Side-chain swaps in a minibinder against a Marichromatium tail terminator

The target is the tail terminator from Marichromatium, or possibly one domain of it.

Target sequence: MPSLLALGPEIVERLAAHLPATVQVLEGRSAEDFARSTQIAPAVYVIYDGGAIAQSRPDARAARITQRWLCVCVARNLRELASGAAALNDAGALADGVLEALMGWQPEGTSQPLTLTDLPTPRYDTGYQMVPLAFTTELVRKTTAA

Starting binder sequence: DKEKIKNKRFNAKILVEIYRYIVNRNGDKFDDDDLEEFDERLDDLYEYLDNIDDEEIDEEKIDEVLKEMFEIVDEFYEKLRERREEKNQ

A model of the two together, with the target as the first chain:
Amino acid sequence: MPSLLALGPEIVERLAAHLPATVQVLEGRSAEDFARSTQIAPAVYVIYDGGAIAQSRPDARAARITQRWLCVCVARNLRELASGAAALNDAGALADGVLEALMGWQPEGTSQPLTLTDLPTPRYDTGYQMVPLAFTTELVRKTTAA
Amino acid sequence: DKEKIKNKRFNAKILVEIYRYIVNRNGDKFDDDDLEEFDERLDDLYEYLDNIDDEEIDEEKIDEVLKEMFEIVDEFYEKLRERREEKNQ
């Protein structure tokens, strides 16, 4: 039976296959892993955003679990820098690519496709743009133990 | 190497901002003062990384910031869980 959090790597693999190779796709797992990355932008960060038990069966041997996942699109602010890669350095364009890759896609081990749940406000600061996208899905978890 | 440190600094700043966003989007069960406290603590880490001199910053300082960031995030989720349990009573 797949790991409860196996969806993170699946989302990363899906995005890496559907986004240009110049976009780094990272799973946000630990400070040390992020600090070792040498690519600053363009990037998409895949982060587990929590879950809940949506429904349990009466015998307590199966449960339906919701999971929330963030995909945070990050681009450098090219207005301050000369660049030949402007199309992929817009966090909005990255977000469009993520939406195209993930909306309606059903990962293995889930009971429904990823559903966009939030269109958050973009953030702009000196040197970068950030557009977070929130998705939800459900898994059915069963035990085979007697 | 100074270029490696510069990249780590930028990546750490981005990670702090990502978790700042996560805190704010998951804080609907908090009053404004509690949420503002978590947000301000994370903003202080971002400002530290943003303002420290290039000659002063090193990998250990960046790692310490990230460790503190995750501690703040853990506190936030623990308090959020407690608030959700109170509301269900």

All structures and binding changes described here are computed predictions, not laboratory measurements.

For this binder, N11F with N26R is predicted to hinder binding. In the starting design, the first incumbent, both asparagines lie on helix 1: Asn11 hydrogen-bonds to the backbone of target Ser37, and Asn26 to target Asp49 and Arg68. Phenylalanine cannot form such a bond, and arginine may be repelled by Arg68, but the variant has no reliable placement on the target, so neither explanation can be checked.

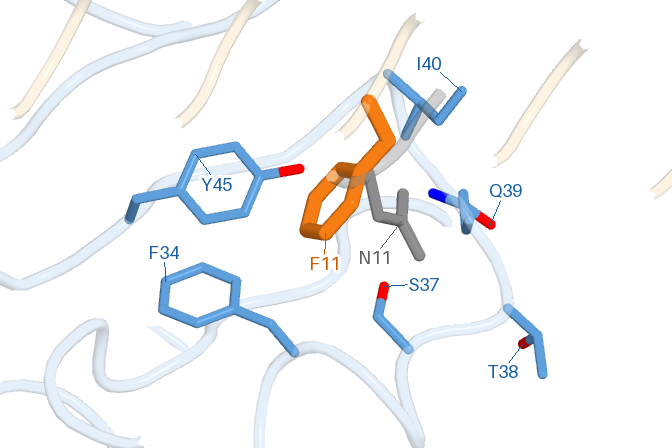
N11F near target Phe34, Ser37 and Tyr45, with the old side chain gray, the new one orange and target residues blue. Here and below, any dashes link polar atoms that lie close in one sampled model; some don't hold up in repeat predictions, and the text doesn't count them.

The next variant pairs Y21N with I22M, and the predicted verdict is a loss. Binder Tyr21 rests on target Leu70, Pro120 and Pro132, and binder Ile22 on Ile47 and Leu70. The variant cannot be docked with confidence. A small polar residue and a flexible one plausibly cover this nonpolar patch less well.

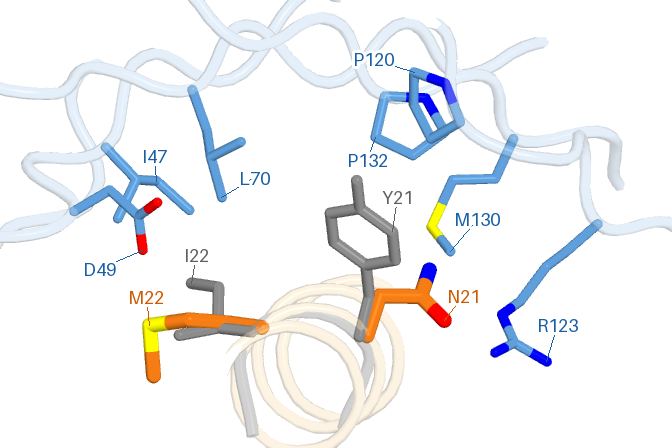
Y21N and I22M, laid onto the earlier pose, with target Ile47, Leu70, Pro120 and Pro132.

Modeled next is F10E, which appears to enhance binding. Binder Phe10 touches target Ile40 and Tyr128, whereas Glu10 keeps only Ile40. Elsewhere, binder Asn11 gains Ile40 and Arg84 bonds to the backbone of target Gly51, while Leu15 leaves target Phe34. Removing the ring may let the helix settle differently, though the contacts give no clear cause. This variant becomes the incumbent.

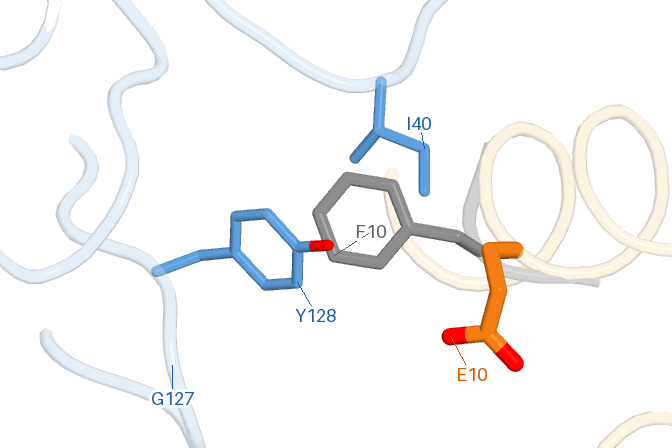
F10E beside target Ile40, Gly127 and Tyr128.

Were the binder to take on Y19F and L66K, the predicted result would be a large loss of binding. Binder Tyr19 lies against target Ile47, and Leu66, on helix 3, against target Phe34. No dependable complex emerges. Placing a charge at a nonpolar contact is a likely cost, but the missing tyrosine hydroxyl could also matter.

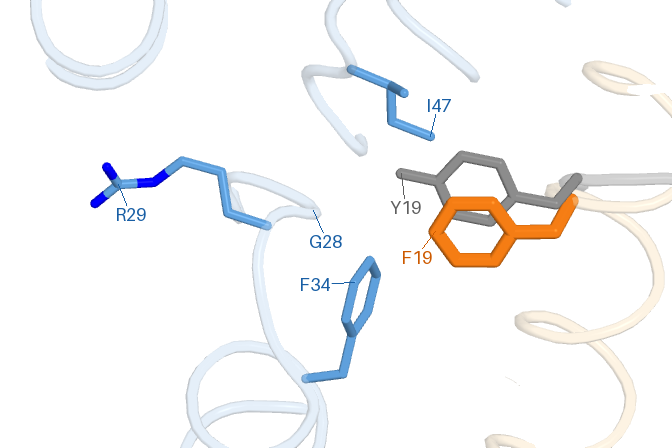
Y19F with target Gly28, Arg29, Phe34 and Ile47.

The binder with N7Y and I14W is expected to bind less avidly than the incumbent. Binder Asn7 only grazes the target loop, while Tyr7 lies against its Thr38 and Gln39. Binder Ile14 sits on target Tyr45, Val74 and Met130; Trp14 keeps Met130 but trades the others for Ile40 and Tyr128. The indole may be too large for the isoleucine's niche, although Tyr7 could share the blame.

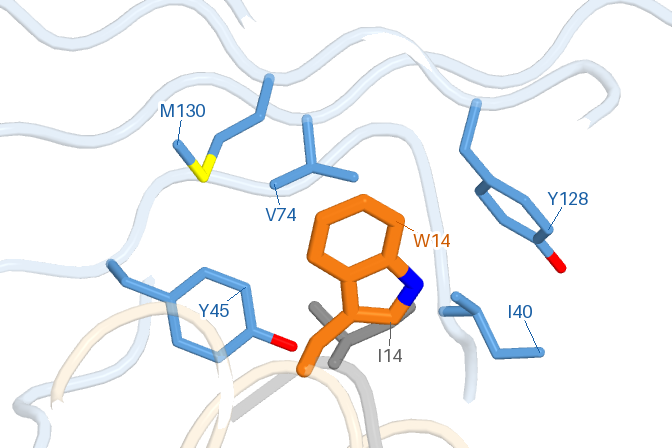
I14W among target Ile40, Tyr45, Val74, Tyr128 and Met130.

With R25W and D74S, the predicted affinity stays about where it was. Binder Arg25 forms salt bridges with target Asp49 and Asp118 but sits near the like-charged Arg68. Trp25 instead covers target Leu70, Asp118 and Pro120, so new packing may offset the lost ion pairs. On helix 3, Ser74 gives up the salt bridge from Asp74 to target Arg29. The incumbent is retained.

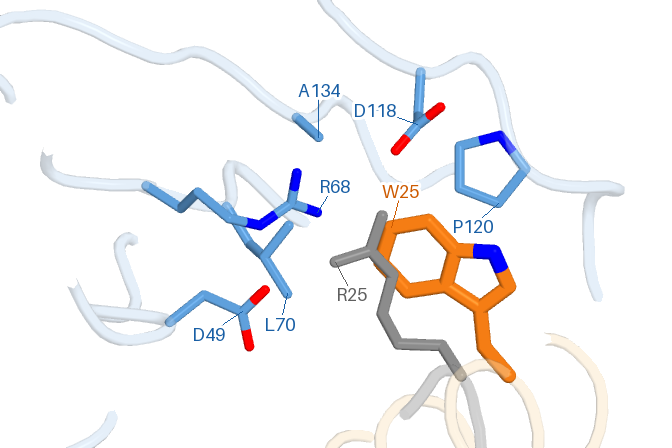
R25W with target Asp49, Arg68, Leu70, Asp118 and Pro120.

For this binder, I18F is predicted to hinder binding severely. Binder Ile18 nestles among Tyr45, Ile47 and Val72 on the target's strands, and with phenylalanine there the complex cannot be placed reliably. Since this is the only swap, nonpolar character alone is evidently not enough; the rigid ring probably does not fit.

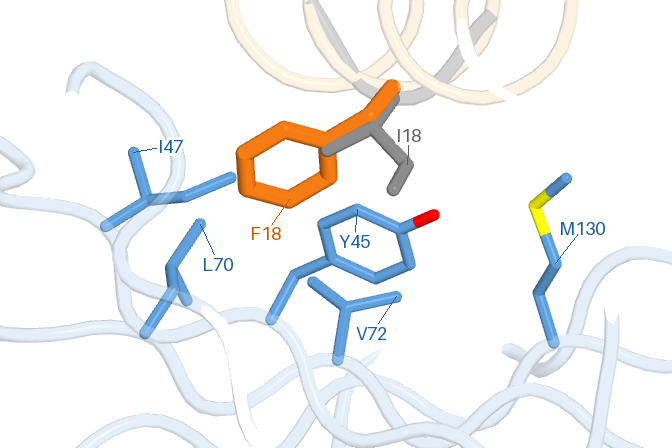
I18F, laid onto the earlier pose, with target Tyr45, Ile47 and Val72.

For I18M with Y19D, the computed verdict is a large loss. Both binder positions normally touch target Ile47, and the variant finds no convincing pose. Methionine lacks isoleucine's branched shape, and aspartate brings a charge to a nonpolar surface. Either could be responsible.

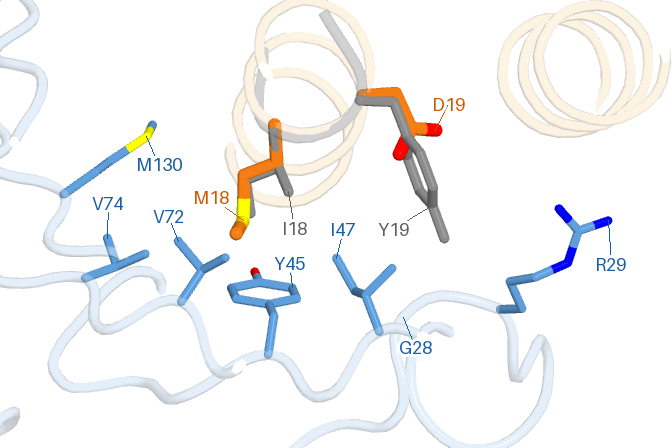
I18M and Y19D, laid onto the earlier pose, with target Arg29, Tyr45, Ile47 and Val72.

The model of A12I with R25W suggests that binding is essentially unaffected. Binder Ala12 touches target Phe34, which the larger Ile12 merely brushes. Trp25 again exchanges the arginine's salt bridges for packing, here on target Asp118 and Pro120. Position 25 thus seems to accept either chemistry, and neither swap is kept.

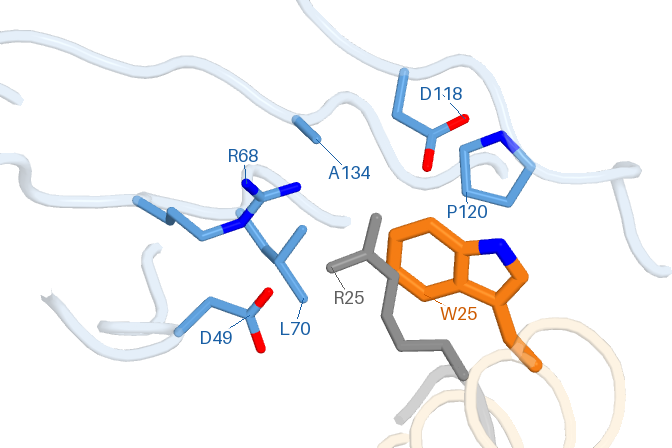
R25W near target Asp49, Arg68, Asp118 and Pro120.

Were the binder to take on N11H and Y77R, little change in binding would be expected. Binder Asn11 touches target Phe34 and Ile40 and hydrogen-bonds to Ser37; His11 keeps Phe34 and bonds to Tyr45 instead. On helix 3, Tyr77 bonds to target Asp49, whereas Arg77 reaches the backbone of Tyr48 and approaches the positive Arg29. Opposing effects may cancel, and the incumbent stands.

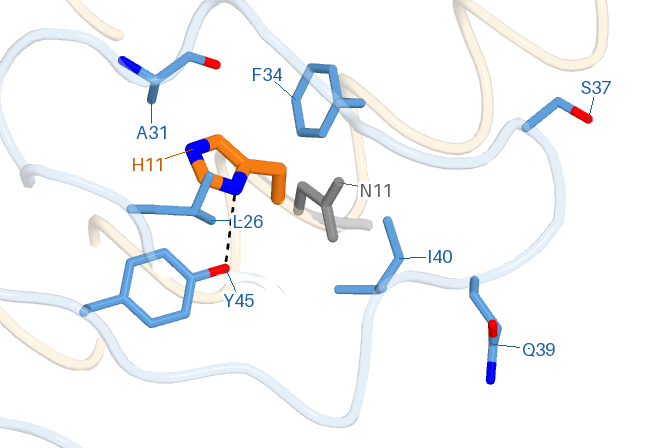
N11H with target Phe34, Ser37, Ile40 and Tyr45.

The binder with N11H and I62V should, by prediction, bind more avidly than the incumbent. Binder His11 keeps the asparagine's contacts with target Phe34, Ile40 and Ser37, and adds hydrogen bonds to Tyr45 and the backbone of Gln39. A ring that both packs and hydrogen-bonds seems suited to this mixed site. On helix 3, Val62 loses the contact Ile62 makes with target Phe34. Histidine is the likelier contributor, though it is not isolated, and both swaps are carried forward.

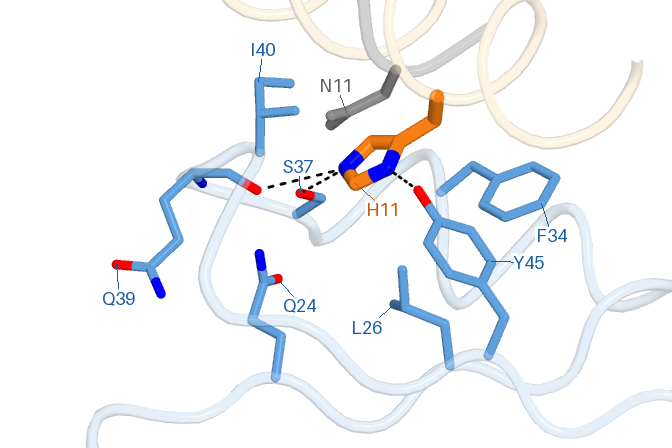
N11H with target Phe34, Ser37, Gln39, Ile40 and Tyr45.

With K8F and D74A, the predicted affinity falls sharply. Binder Phe8 touches target Phe34 just as Lys8 does, while Ala74 forfeits the salt bridge to target Arg29. That bridge is also absent from the neutral variant containing D74S, so its removal does not readily explain so large a drop.

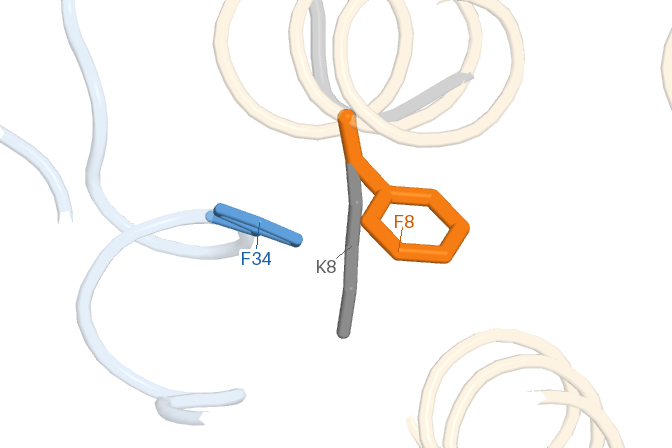
K8F beside target Phe34.

For this binder, E10F with E17L is predicted to hinder binding. Restored Phe10 adds target Tyr128 to the Ile40 contact of Glu10, while binder Ile14 loses Tyr128. Leu17 settles on target Met130, which Glu17 scarcely reaches. The earlier gain from F10E alone points to the returning ring, which perhaps competes with Ile14 for Tyr128.

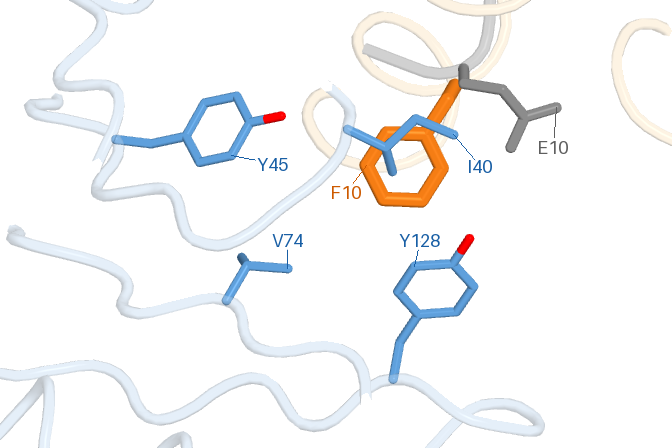
E10F with target Ile40, Tyr45, Val74 and Tyr128.

For Y77R alone, the predicted verdict is a loss. Binder Tyr77 both leans on and hydrogen-bonds to target Asp49. Arg77 abandons it for the backbone of Tyr48 and comes close to target Arg29. Lost packing and charge repulsion probably outweigh the new bond, which would also explain how Y77R could have masked a benefit from N11H earlier.

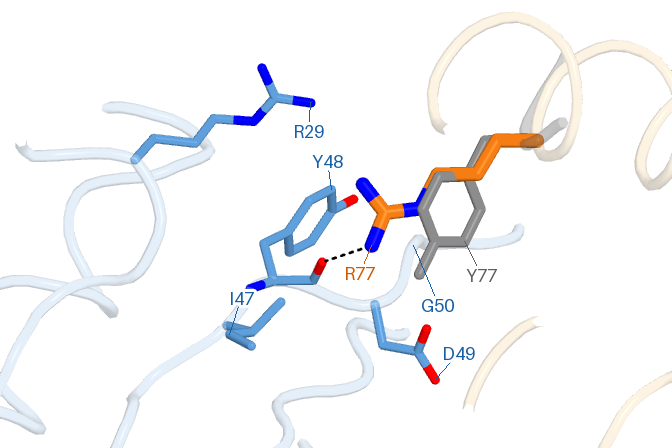
Y77R with target Arg29, Tyr48 and Asp49.

Modeled in this case are I14L and I18M, which appear to impair binding greatly. Binder Leu14 keeps target Tyr45, Val74 and Met130 but loses Tyr128. Met18 retains target Tyr45, Ile47 and Val72 and adds Met130. Such modest contact changes do not account for the drop. Still, every variant replacing either isoleucine fares worse, suggesting that their compact, beta-branched shape matters.

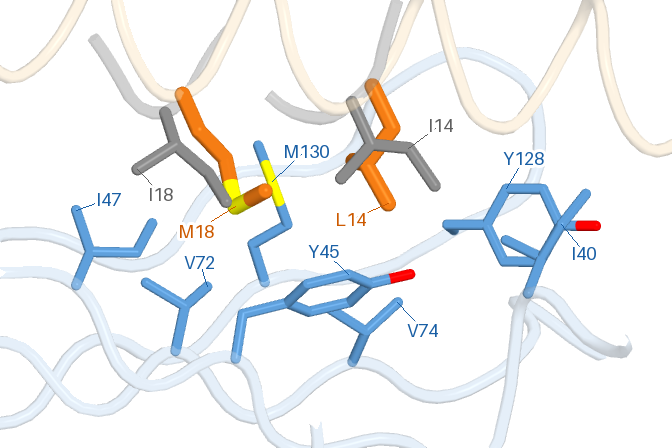
I14L and I18M with target Tyr45, Ile47, Val72, Val74, Tyr128 and Met130.

Were the binder to take on E17K and D74N, a loss of binding would be expected. Unlike Glu17, binder Lys17 lies against target Met130 and forms a salt bridge with Asp125. Asn74, however, loses the bridge to target Arg29. The new ion pair does not yield a net gain, and the cost cannot be assigned to either swap.

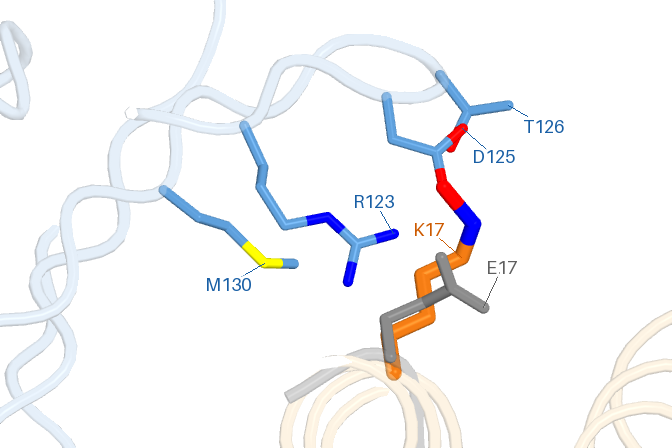
E17K with target Arg123, Asp125 and Met130.

The binder with N7I and E17I is predicted to bind more avidly than the incumbent. Binder Asn7 touches only target Ile40, whereas Ile7 lies along the loop from Ser37 to Ile40. Ile17 covers target Asp125 and Met130, replacing a marginal contact and removing a negative charge near that aspartate. Both plausibly bury more surface, though their shares are unresolved, and both are kept.

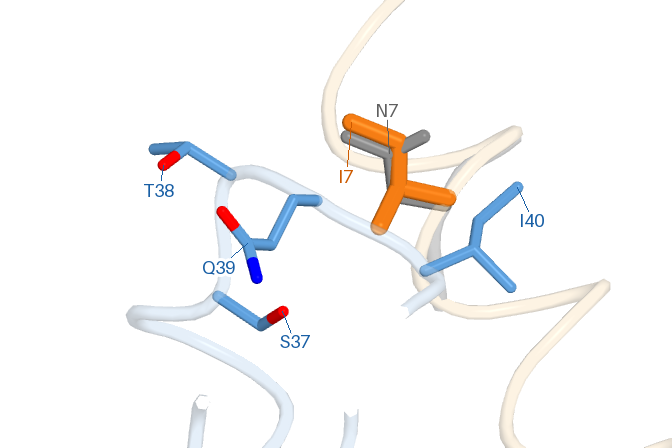
N7I along target Ser37, Thr38, Gln39 and Ile40.

This last variant is the best overall, combining N7I, F10E, N11H, E17I and I62V. It is predicted to bind far better than the starting design, with a confidently modeled interface.

Final binder sequence: DKEKIKIKREHAKILVIIYRYIVNRNGDKFDDDDLEEFDERLDDLYEYLDNIDDEEIDEEKVDEVLKEMFEIVDEFYEKLRERREEKNQ

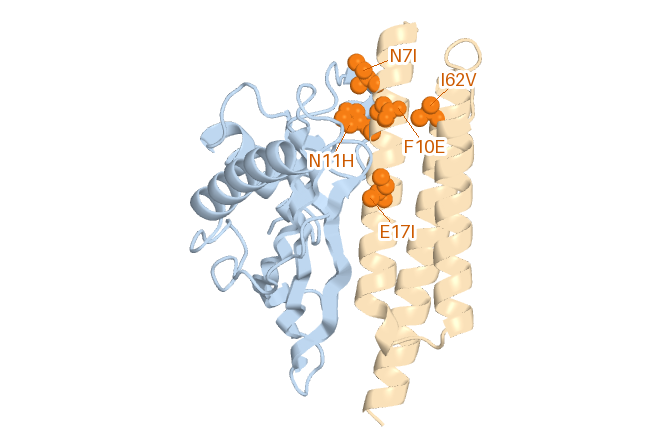
The final complex, with the target pale blue, the binder pale orange and side chains that differ from the start as orange spheres.

The predictions favor a binder whose first helix lays Ile14 and Ile18 on the target's nonpolar strand surface around Tyr45, Ile47, Val72 and Val74, with Tyr19, Tyr21 and Ile22 extending that cover. Toward the target's Ser37 to Ile40 loop, they favor isoleucine at binder position 7, glutamate over phenylalanine at 10, and a hydrogen-bonding histidine at 11. Isoleucine at 17 appears to suit target Met130, although the evidence for 7, 11 and 17 comes from paired swaps. Position 25 tolerates arginine or tryptophan. On helix 3, Tyr77 is preferred against target Asp49, and Asp74 is a reasonable partner for target Arg29, though not shown to be essential. The clearest things to avoid are phenylalanine at 10 or 18 and arginine at 77. Paired swaps also caution against reshaping Ile14, or placing polar or charged side chains on the nonpolar contacts at 19, 21 and 66.